The target is the probable malate dehydrogenase of Campylobacter jejuni subsp. jejuni serotype O:2.

Target sequence: MKITVIGAGNVGSSVAYALILREIANEIVLVDINEDLLYAKELELTQSIAALNLNIDLLCTKDYTHTKNSDIVLFSAGFARKDGQSREELLQLNTSIMLDCAKKIKDFTEDPLFIILTNPVDFLLNTLYESGIFSSKKIIAMAGVLDNARFKYELAKKLNVKMSRVDTRLIGFHNDDMVLVKSYASVKNKNISEFLNEEEFEDLENEVKTGGAKVIKHLKTSAYLAPASACIRMLESIRSGEFLPMSVILHGEFGVQNKALGVMARLGLEGVIEIMKMDLSLQEKDKLEKSLIKYQYKGE

Starting minibinder sequence: GPKTFQGNLPFTYEQLKAMKAKTEAEMEQRKQAQENGESELDPDENAVQDNNHQDMLDTLKAYVRSYERDEREWEERQRQAQ

Predicted starting complex, target first:
């Protein structure tokens, strides 16, 4: 399996390292424009392969010719949100970078599984869809696995149980309007409503939605280990067939047409295989519908 | 300029230089505001923004260096063809 990682920053290099440790790929290409960074990352990642006595071909390069016949492309290039007047410019910059990278990938790989890691994932996925560069089935975004991991963590912590005993699901947007699916959340096969009242669940929701900001406050930069682990979980699901929360282009599901939305989905190398049909509670349906109205998806 | 720049980067050389200069100016303004006690952000928020601006500047510098290297290489090939 050949995997290209675009962006050698904290998230991209953490993903490359995790690919090595989990032995998911036997060819890894790490792409960036910063040649000094690439030189350092190639040394460190190759020395890691040697220290672990693995048989993995790693290349760090700015040259997209080496991305030929990639099975999977992981896009992590771009910048964190800056304060003030540069916000709109940053969004346009990340869009321009993504579309440029996607076009260069297309020159050497016809239709890879293309996974967006760069925020804002919903906006970027919609933009990539609108560009028509790749099949809608083969473009997705990672955020739901990360948000759901935070849900699992906060629930396990609040109930003082091991995370392995907690099952959670999450749909919707990667923002404060995400829908933690309470009706599918369980501990030891019992619904969490047996353990949490409404007010306690609302407190938990707030903790989950601020999880990323808490890391940024203390680390002084965006998280990178948990996003890398979430990406690895998605890649491992290709073999396991596990449903995971991820942003995909919908074609009628949940009443959404031609727009990106976080759903529970099964993933294959051919792209999205199946979207889970869920019996949402009336409250969960209402939260989702209100968010869909609010965000008319920048059907720009 | 050489085709390599147009085909390999999302922006022109002049756009890259302008973005770099703007980021440098923003960083200087933020530095002065913090030193003068005029920043609206607390110290933790300022540290986050300092890192974000530095990351953008480093990447823009990398784009500028890449363009300049490609231009030098193209010029050298033209001299050798004479």
């Amino acid at each position: 399996m050949k995997i290209t990682v675009i962006g050698a920053g904290n998230v991209g290099s953490s993903v490359a390292y995790a690919l090595i440790l989990r032995e998911i790929a036997n060819e890894i290409v790490l792409v960036d424009i910063n040649e000094d960074l690439l030189y350092a990352k190639e040394l460190e990642l190759t020395q890691s392969i040697a220290a672990l006595n693995l048989n993995i071909d790693l290349l760090c390069t700015k040259d997209y010719t080496h991305t030929k016949n990639s099975d999977i492309v992981l896009f992590s290039a771009g910048f964190a949100r800056k304060d003030g007047q540069s916000r709109e410019e940053l969004l346009q910059l990340n869009t321009s970078i993504m579309l440029d990278c996607a076009k260069k990938i297309k020159d050497f790989t016809e239709d890879p599984l293309f996974i967006i890691l760069t925020n804002p994932v919903d906006f970027l996925l919609n933009t990539l869809y609108e560009s028509g560069i790749f099949s809608s089935k083969k473009i997705i975004a990672m955020a739901g696995v990360l948000d759901n991991a935070r849900f699992k963590y906060e629930l396990a912590k609040k109930l003082n149980v091991k995370m392995s005993r907690v099952d959670t699901r999450l749909i919707g947007f990667h923002n404060d309007d995400m829908v933690l699916v309470k009706s599918y959340a369980s501990v030891k096969n019992k619904n969490i409503s047996e353990f949490l009242n409404e007010e306690e669940f609302e407190d938990l929701e707030n903790e989950v939605k601020t999880g990323g900001a808490k890391v940024i406050k203390h680390l002084k930069t965006s998280a990178y280990l948990a996003p890398a682990s979430a990406c690895i979980r998605m890649l491992e699901s290709i073999r396991s067939g596990e449903f995971l929360p991820m942003s995909v282009i919908l074609h009628g599901e949940f009443g959404v047409q031609n727009k990106a939305l976080g759903v529970m989905a099964r993933l294959g190398l051919e792209g999205v295989i199946e979207i889970m049909k869920m019996d949402l509670s009336l409250q969960e349906k209402d939260k989702l519908e209100k968010s869909l109205i609010k965000y008319q998806y920048k059907g720009e | 300029g050489p085709k390599t720049f147009q085909g390999n980067l999302p922006f022109t050389y002049e756009q890259l230089k302008a973005m770099k200069a703007k980021t440098e100016a923003e960083m200087e303004q933020r530095k002065q505001a913090q030193e003068n006690g005029e920043s609206e952000l607390d110290p933790d928020e300022n540290a986050v923004q300092d890192n974000n601006h530095q990351d953008m500047l480093d990447t823009l510098k990398a784009y500028v260096r890449s363009y300049e290297r490609d231009e030098r290489e193209w010029e050298e090939r033209q001299r050798q063809a004479q």

All structures and outcomes here are computed predictions, and none has been tested experimentally.

Binder N8 hydrogen-bonds through its backbone to target K104, and binder N51 bonds to the backbone of target K220. Is the N8I+N51S variant predicted to be a poorer binder than the template, meaning the best design so far (here, the starting one)?

Result: Yes, a poorer one. The model cannot place it reliably on the target, so neither mutation can be singled out.

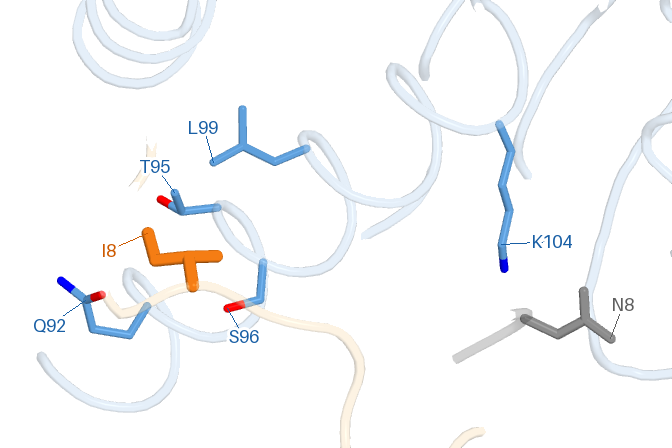
N8I overlaid on the template's pose, with the old side chain gray, the new one orange, and target Q92, T95, S96, L99 and K104 blue. Dashes in these pictures mark polar contacts in a single prediction; the text follows the consensus of the predictions, so the two can differ.

Binder L41 grazes target D83, while binder S66 rests against target I33 and hydrogen-bonds to target K62. If the template acquires L41E+S66R, which way does predicted binding move?

Result: Sharply downward, with no dependable binding position. Arginine may be too bulky for the serine's place, or glutamate may be repelled by target D83.

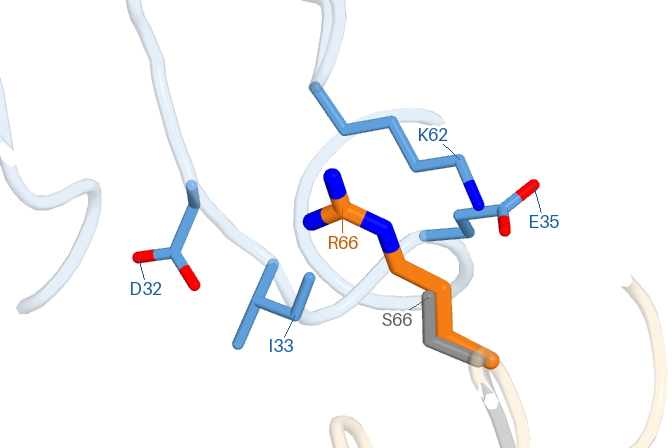
S66R overlaid on the template's pose, near target D32, I33, E35 and K62.

Q49, in the binder's second helix, lies against target K82 and D83 and hydrogen-bonds to the latter's backbone. Should Q49W be considered a downgrade from the template?

Result: Yes, a large predicted downgrade. The modelled placement becomes uncertain, but a plausible explanation is that tryptophan's rigid ring cannot reproduce the fit and hydrogen bond of a slender amide.

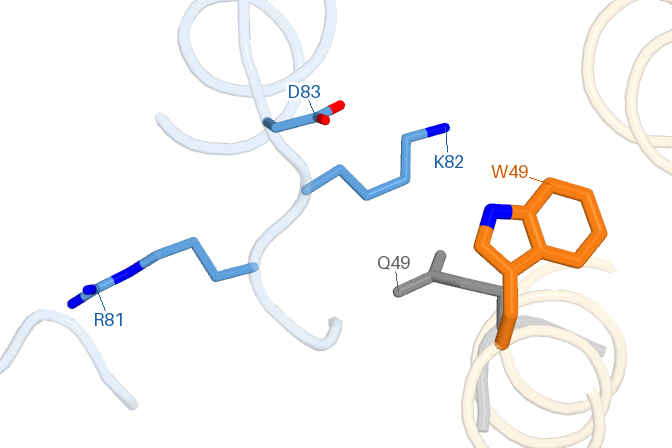
Q49W beside target R81, K82 and D83.

Binder D44 leans on target K220 and forms a salt bridge with it, while binder D55 only brushes target F79. Is D44E+D55E expected to keep, gain or lose binding?

Result: It is expected to lose binding. Binder E44 meets target K217 instead, without a salt bridge, and binder E55 skims target A80 and T221. Binder N51 and N52 gain contacts, but S66 loses its hydrogen bond. Both mutations preserve charge, so the extra length is the likely problem.

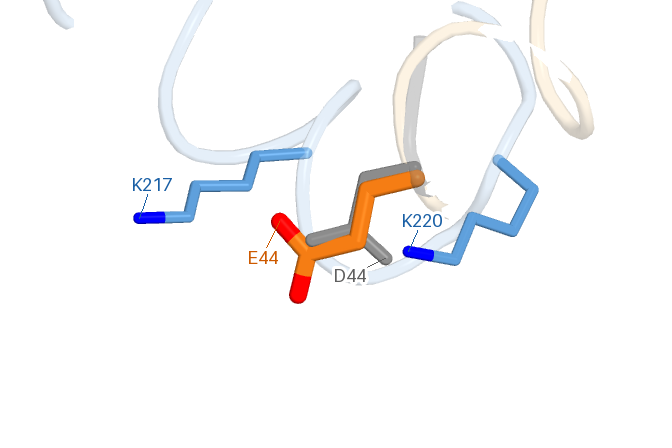
D44E with target K217 and K220.

M56, midway along the binder's second helix, sits against target F79 and K82. Is M56E predicted to be a poorer binder than the template?

Result: No, a far better one, and it becomes the template. Binder E56 keeps both contacts and adds a salt bridge to target K82, while binder P10 shifts from target S96 to I97. Glutamate probably suits this spot because its carbon stem can lie against the aromatic ring while its charged tip pairs with the lysine.

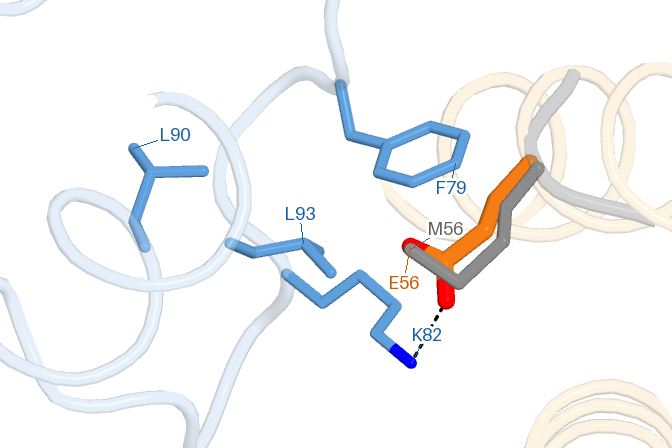
M56E among target F79, K82, L90 and L93.

Binder N52 hydrogen-bonds to the backbone of target R81, and binder E56 pairs with target K82. Supposing the template acquires N52D+E56M, where does predicted binding go?

Result: Steeply downward. Binder M56 still contacts target F79 and K82 but forms no salt bridge, and binder D52 hardly reaches target A80 and R81. Undoing M56E probably explains much of the loss, although aspartate also lacks asparagine's hydrogen-bond donor.

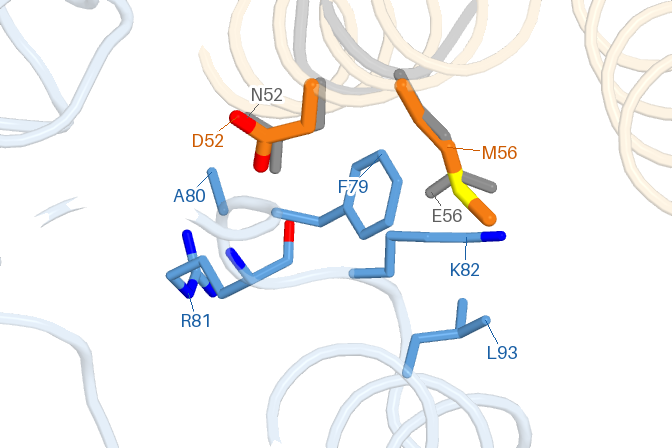
N52D+E56M with target F79, A80, R81, K82 and L93.

P10, in a binder loop, nestles against I97 and D100 on a target helix. Does P10N count as a downgrade from the template?

Result: Yes, a severe one in the prediction. Binder N10 merely grazes target S96, binder F11 leaves target I97, and distant binder S66 and D70 lose their bonds to target K62. Proline's ring likely supplies both a nonpolar surface and the stiffness to position the loop.

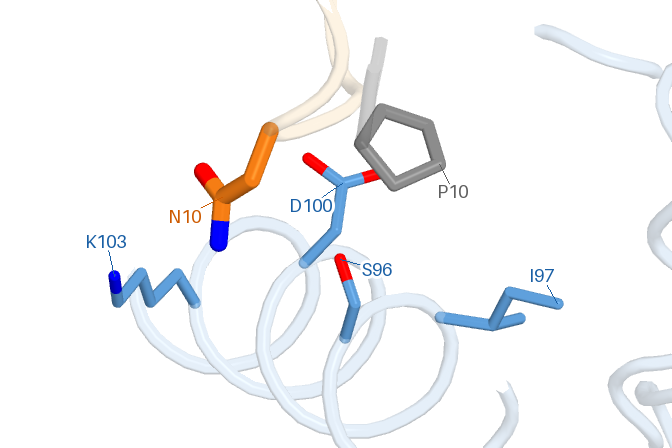
P10N near target S96, I97, D100 and K103.

Binder P10 contacts target I97 and D100, binder H53 touches target K82, and binder E56 salt-bridges that same lysine. Should we expect P10H+H53Y+E56K to keep, gain or lose binding?

Result: A heavy loss is predicted, and no reliable arrangement emerges. Placing a lysine beside target K82 probably turns attraction into repulsion, and removing the proline may add to the cost. The effect of H53Y cannot be separated out.

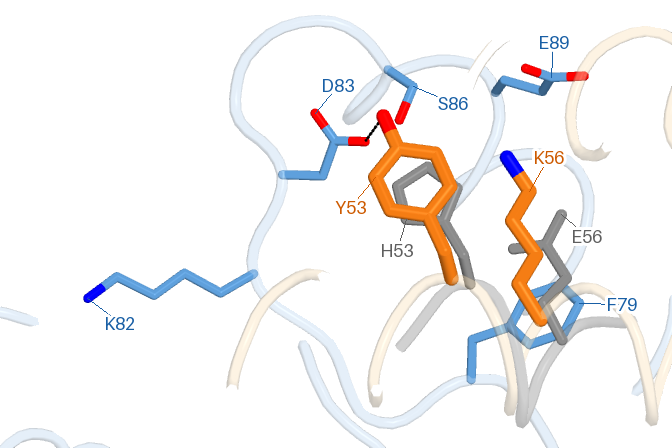
H53Y+E56K with target F79, K82, D83, S86 and E89.

Binder L9 lightly touches target I33, D100 and K104, binder Y63 rests on target I33, and binder D70 salt-bridges target K62. Does the model make L9Y+Y63V+D70E a poorer binder than the template?

Result: Yes, much poorer. Binder Y9 settles against target I33, F79 and I97, and binder V63 still meets I33. However, binder E70 scarcely reaches target K62, and binder F11 and A62 lose contact with target I97 and I33, respectively. The new tyrosine may gain its contacts at its neighbours' expense, though the other mutations could also be responsible.

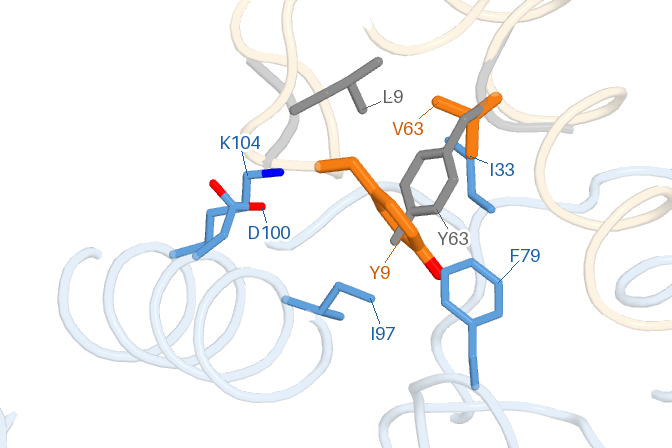
L9Y+Y63V with target I33, F79, I97, D100 and K104.

Binder L9 has only glancing contacts, while binder E26 and E56 both form salt bridges with target K82. With L9Q+E26Q+E56D in the template, which direction does modelled binding take?

Result: Far downward, and the binder shifts. Its D56 keeps the salt bridge and bonds to the backbone of target A80, its Q26 trades a salt bridge for a bond to the backbone of target D83, and its Q9 brushes target D100. Binder N8 and D44 lose their bonds to target K104 and K220. Rearranging around K82 may pull these outlying contacts out of register.

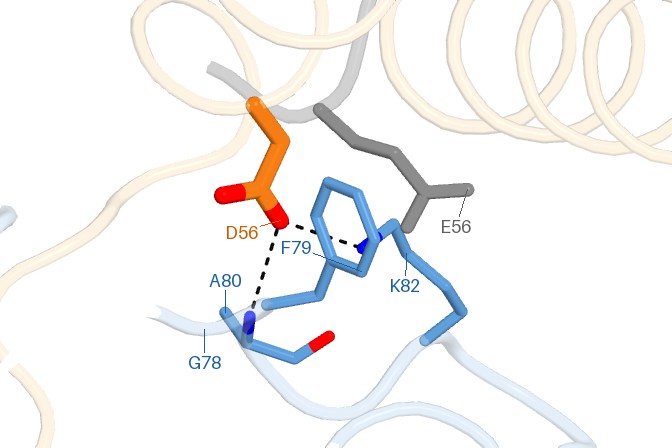
E56D beside target G78, F79, A80 and K82.

Binder H53 lies against target K82, and binder R69 forms a salt bridge with target E35. Would H53Y+R69K be a downgrade from the template?

Result: No, a predicted upgrade, and both mutations are carried forward. Each new residue keeps its predecessor's contact, and binder L41 now rests on target D83. Tyrosine may cover the target lysine's carbon chain more fully, but the contacts do not reveal which mutation helps.

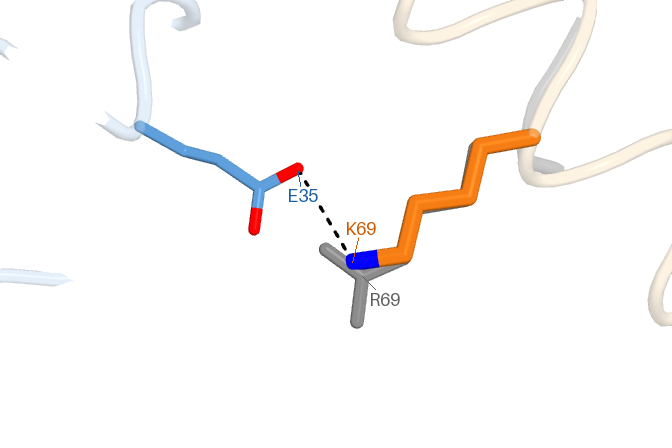
R69K with target E35.

F5, in a binder loop, makes no lasting contact with the target. Is F5Y likely to keep, gain or lose binding?

Result: It is predicted to lose binding. Binder Y5 also has no consistent partner on the target, so the contacts do not explain the cost of the added hydroxyl.

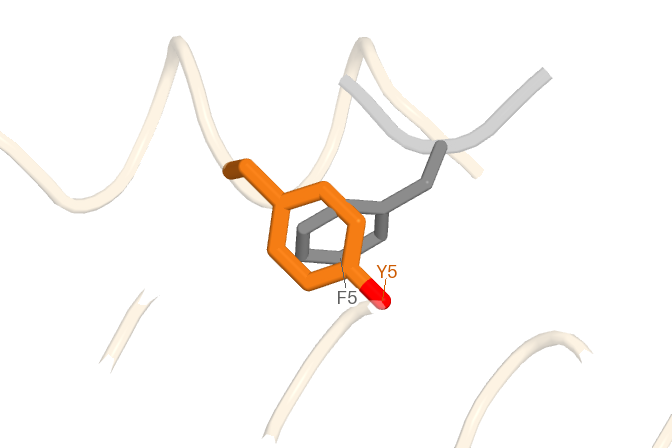
F5Y, with the template overlaid on the variant's pose and no target residue near enough to draw.

Binder N52 hydrogen-bonds to the backbone of target R81, while binder K22 and E71 have no stable target contacts in this template. Is K22Q+N52I+E71K computed to be a poorer binder?

Result: No, a better one, and it becomes the template. Binder I52 tucks against target A80 and K82, while binder Q22 and K71 remain unengaged. Nonpolar packing may more than repay the lost hydrogen bond, though the two charge changes could also contribute.

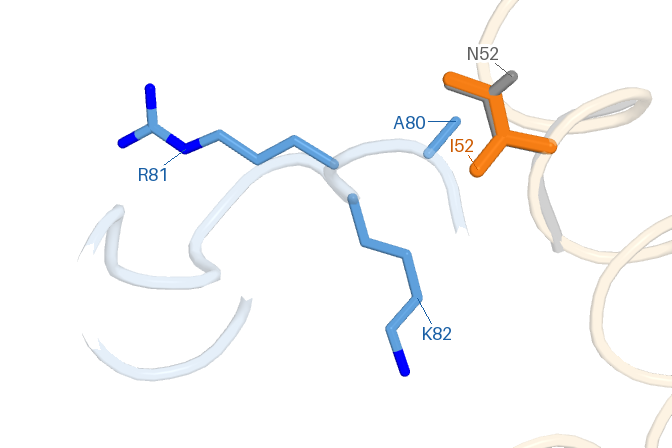
N52I beside target A80, R81 and K82.

Binder Y63 presses against target I33. If the template takes on Y63V alone, which way does predicted binding move?

Result: Downward. Binder V63 still touches target I33, but the binder's early loop rearranges: G7, N8 and L9 find new contacts, while F11 leaves target S96 and I97. The large ring may help hold that loop in place as valine cannot.

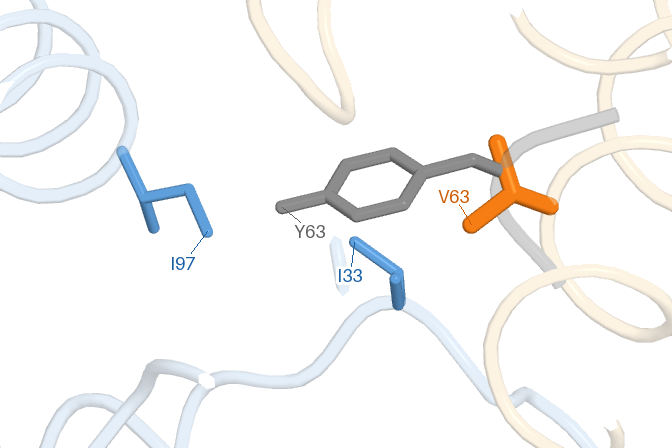
Y63V with target I33 and I97.

Binder D70 forms a salt bridge with target K62. Should D70S be regarded as a downgrade from the template?

Result: No, the prediction is essentially a lateral move, and the template stays unchanged. Binder S70 makes no persistent target contact. The salt bridge probably adds little, perhaps because water competes for both charges.

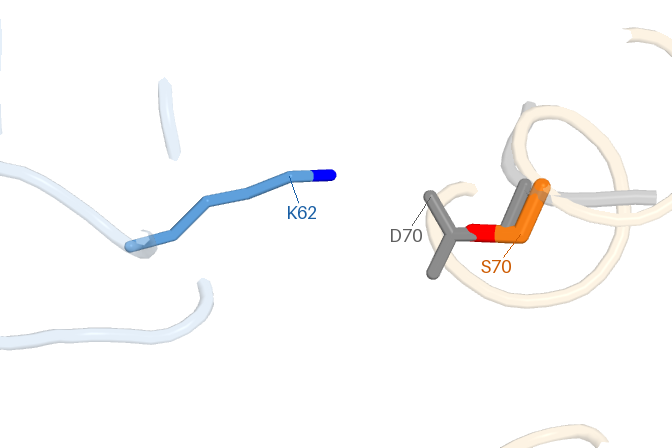
D70S with target K62.

The best design overall carries K22Q+N52I+H53Y+M56E+R69K+E71K. Its interface is modelled with confidence, and it is predicted to bind far better than the starting design.

Final sequence: GPKTFQGNLPFTYEQLKAMKAQTEAEMEQRKQAQENGESELDPDENAVQDNIYQDELDTLKAYVRSYEKDKREWEERQRQAQ

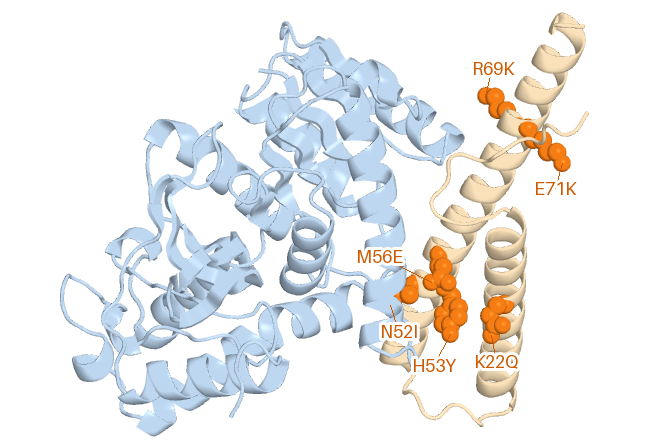
The final complex, with the target pale blue, the binder pale orange, and side chains that differ from the start as orange spheres.

The predictions favor a binder that surrounds target K82 and covers nearby F79 and A80. The clearest preference is glutamate at binder position 56, which combines packing with a salt bridge, alongside binder E26 pairing with the same lysine. Binder Q49 supplies a slim amide that bonds to the target backbone. Binder I52 and Y53 pack around this site and K69 pairs with target E35, though these three are favored only in combination with other mutations.

Farther out, the favored design keeps binder P10 and F11 as nonpolar rings against the target helix bearing L93 and I97. It also keeps aromatic Y63 and small, polar S66 against target I33, and the short acid D44 beside target K220. Binder position 70 tolerates serine.

The predictions argue against tryptophan at binder position 49, asparagine at 10, valine at 63 and tyrosine at 5. Less certainly, because they appear only in combinations, they disfavor lysine or aspartate at 56, arginine at 66, and longer acids at 44 and 55.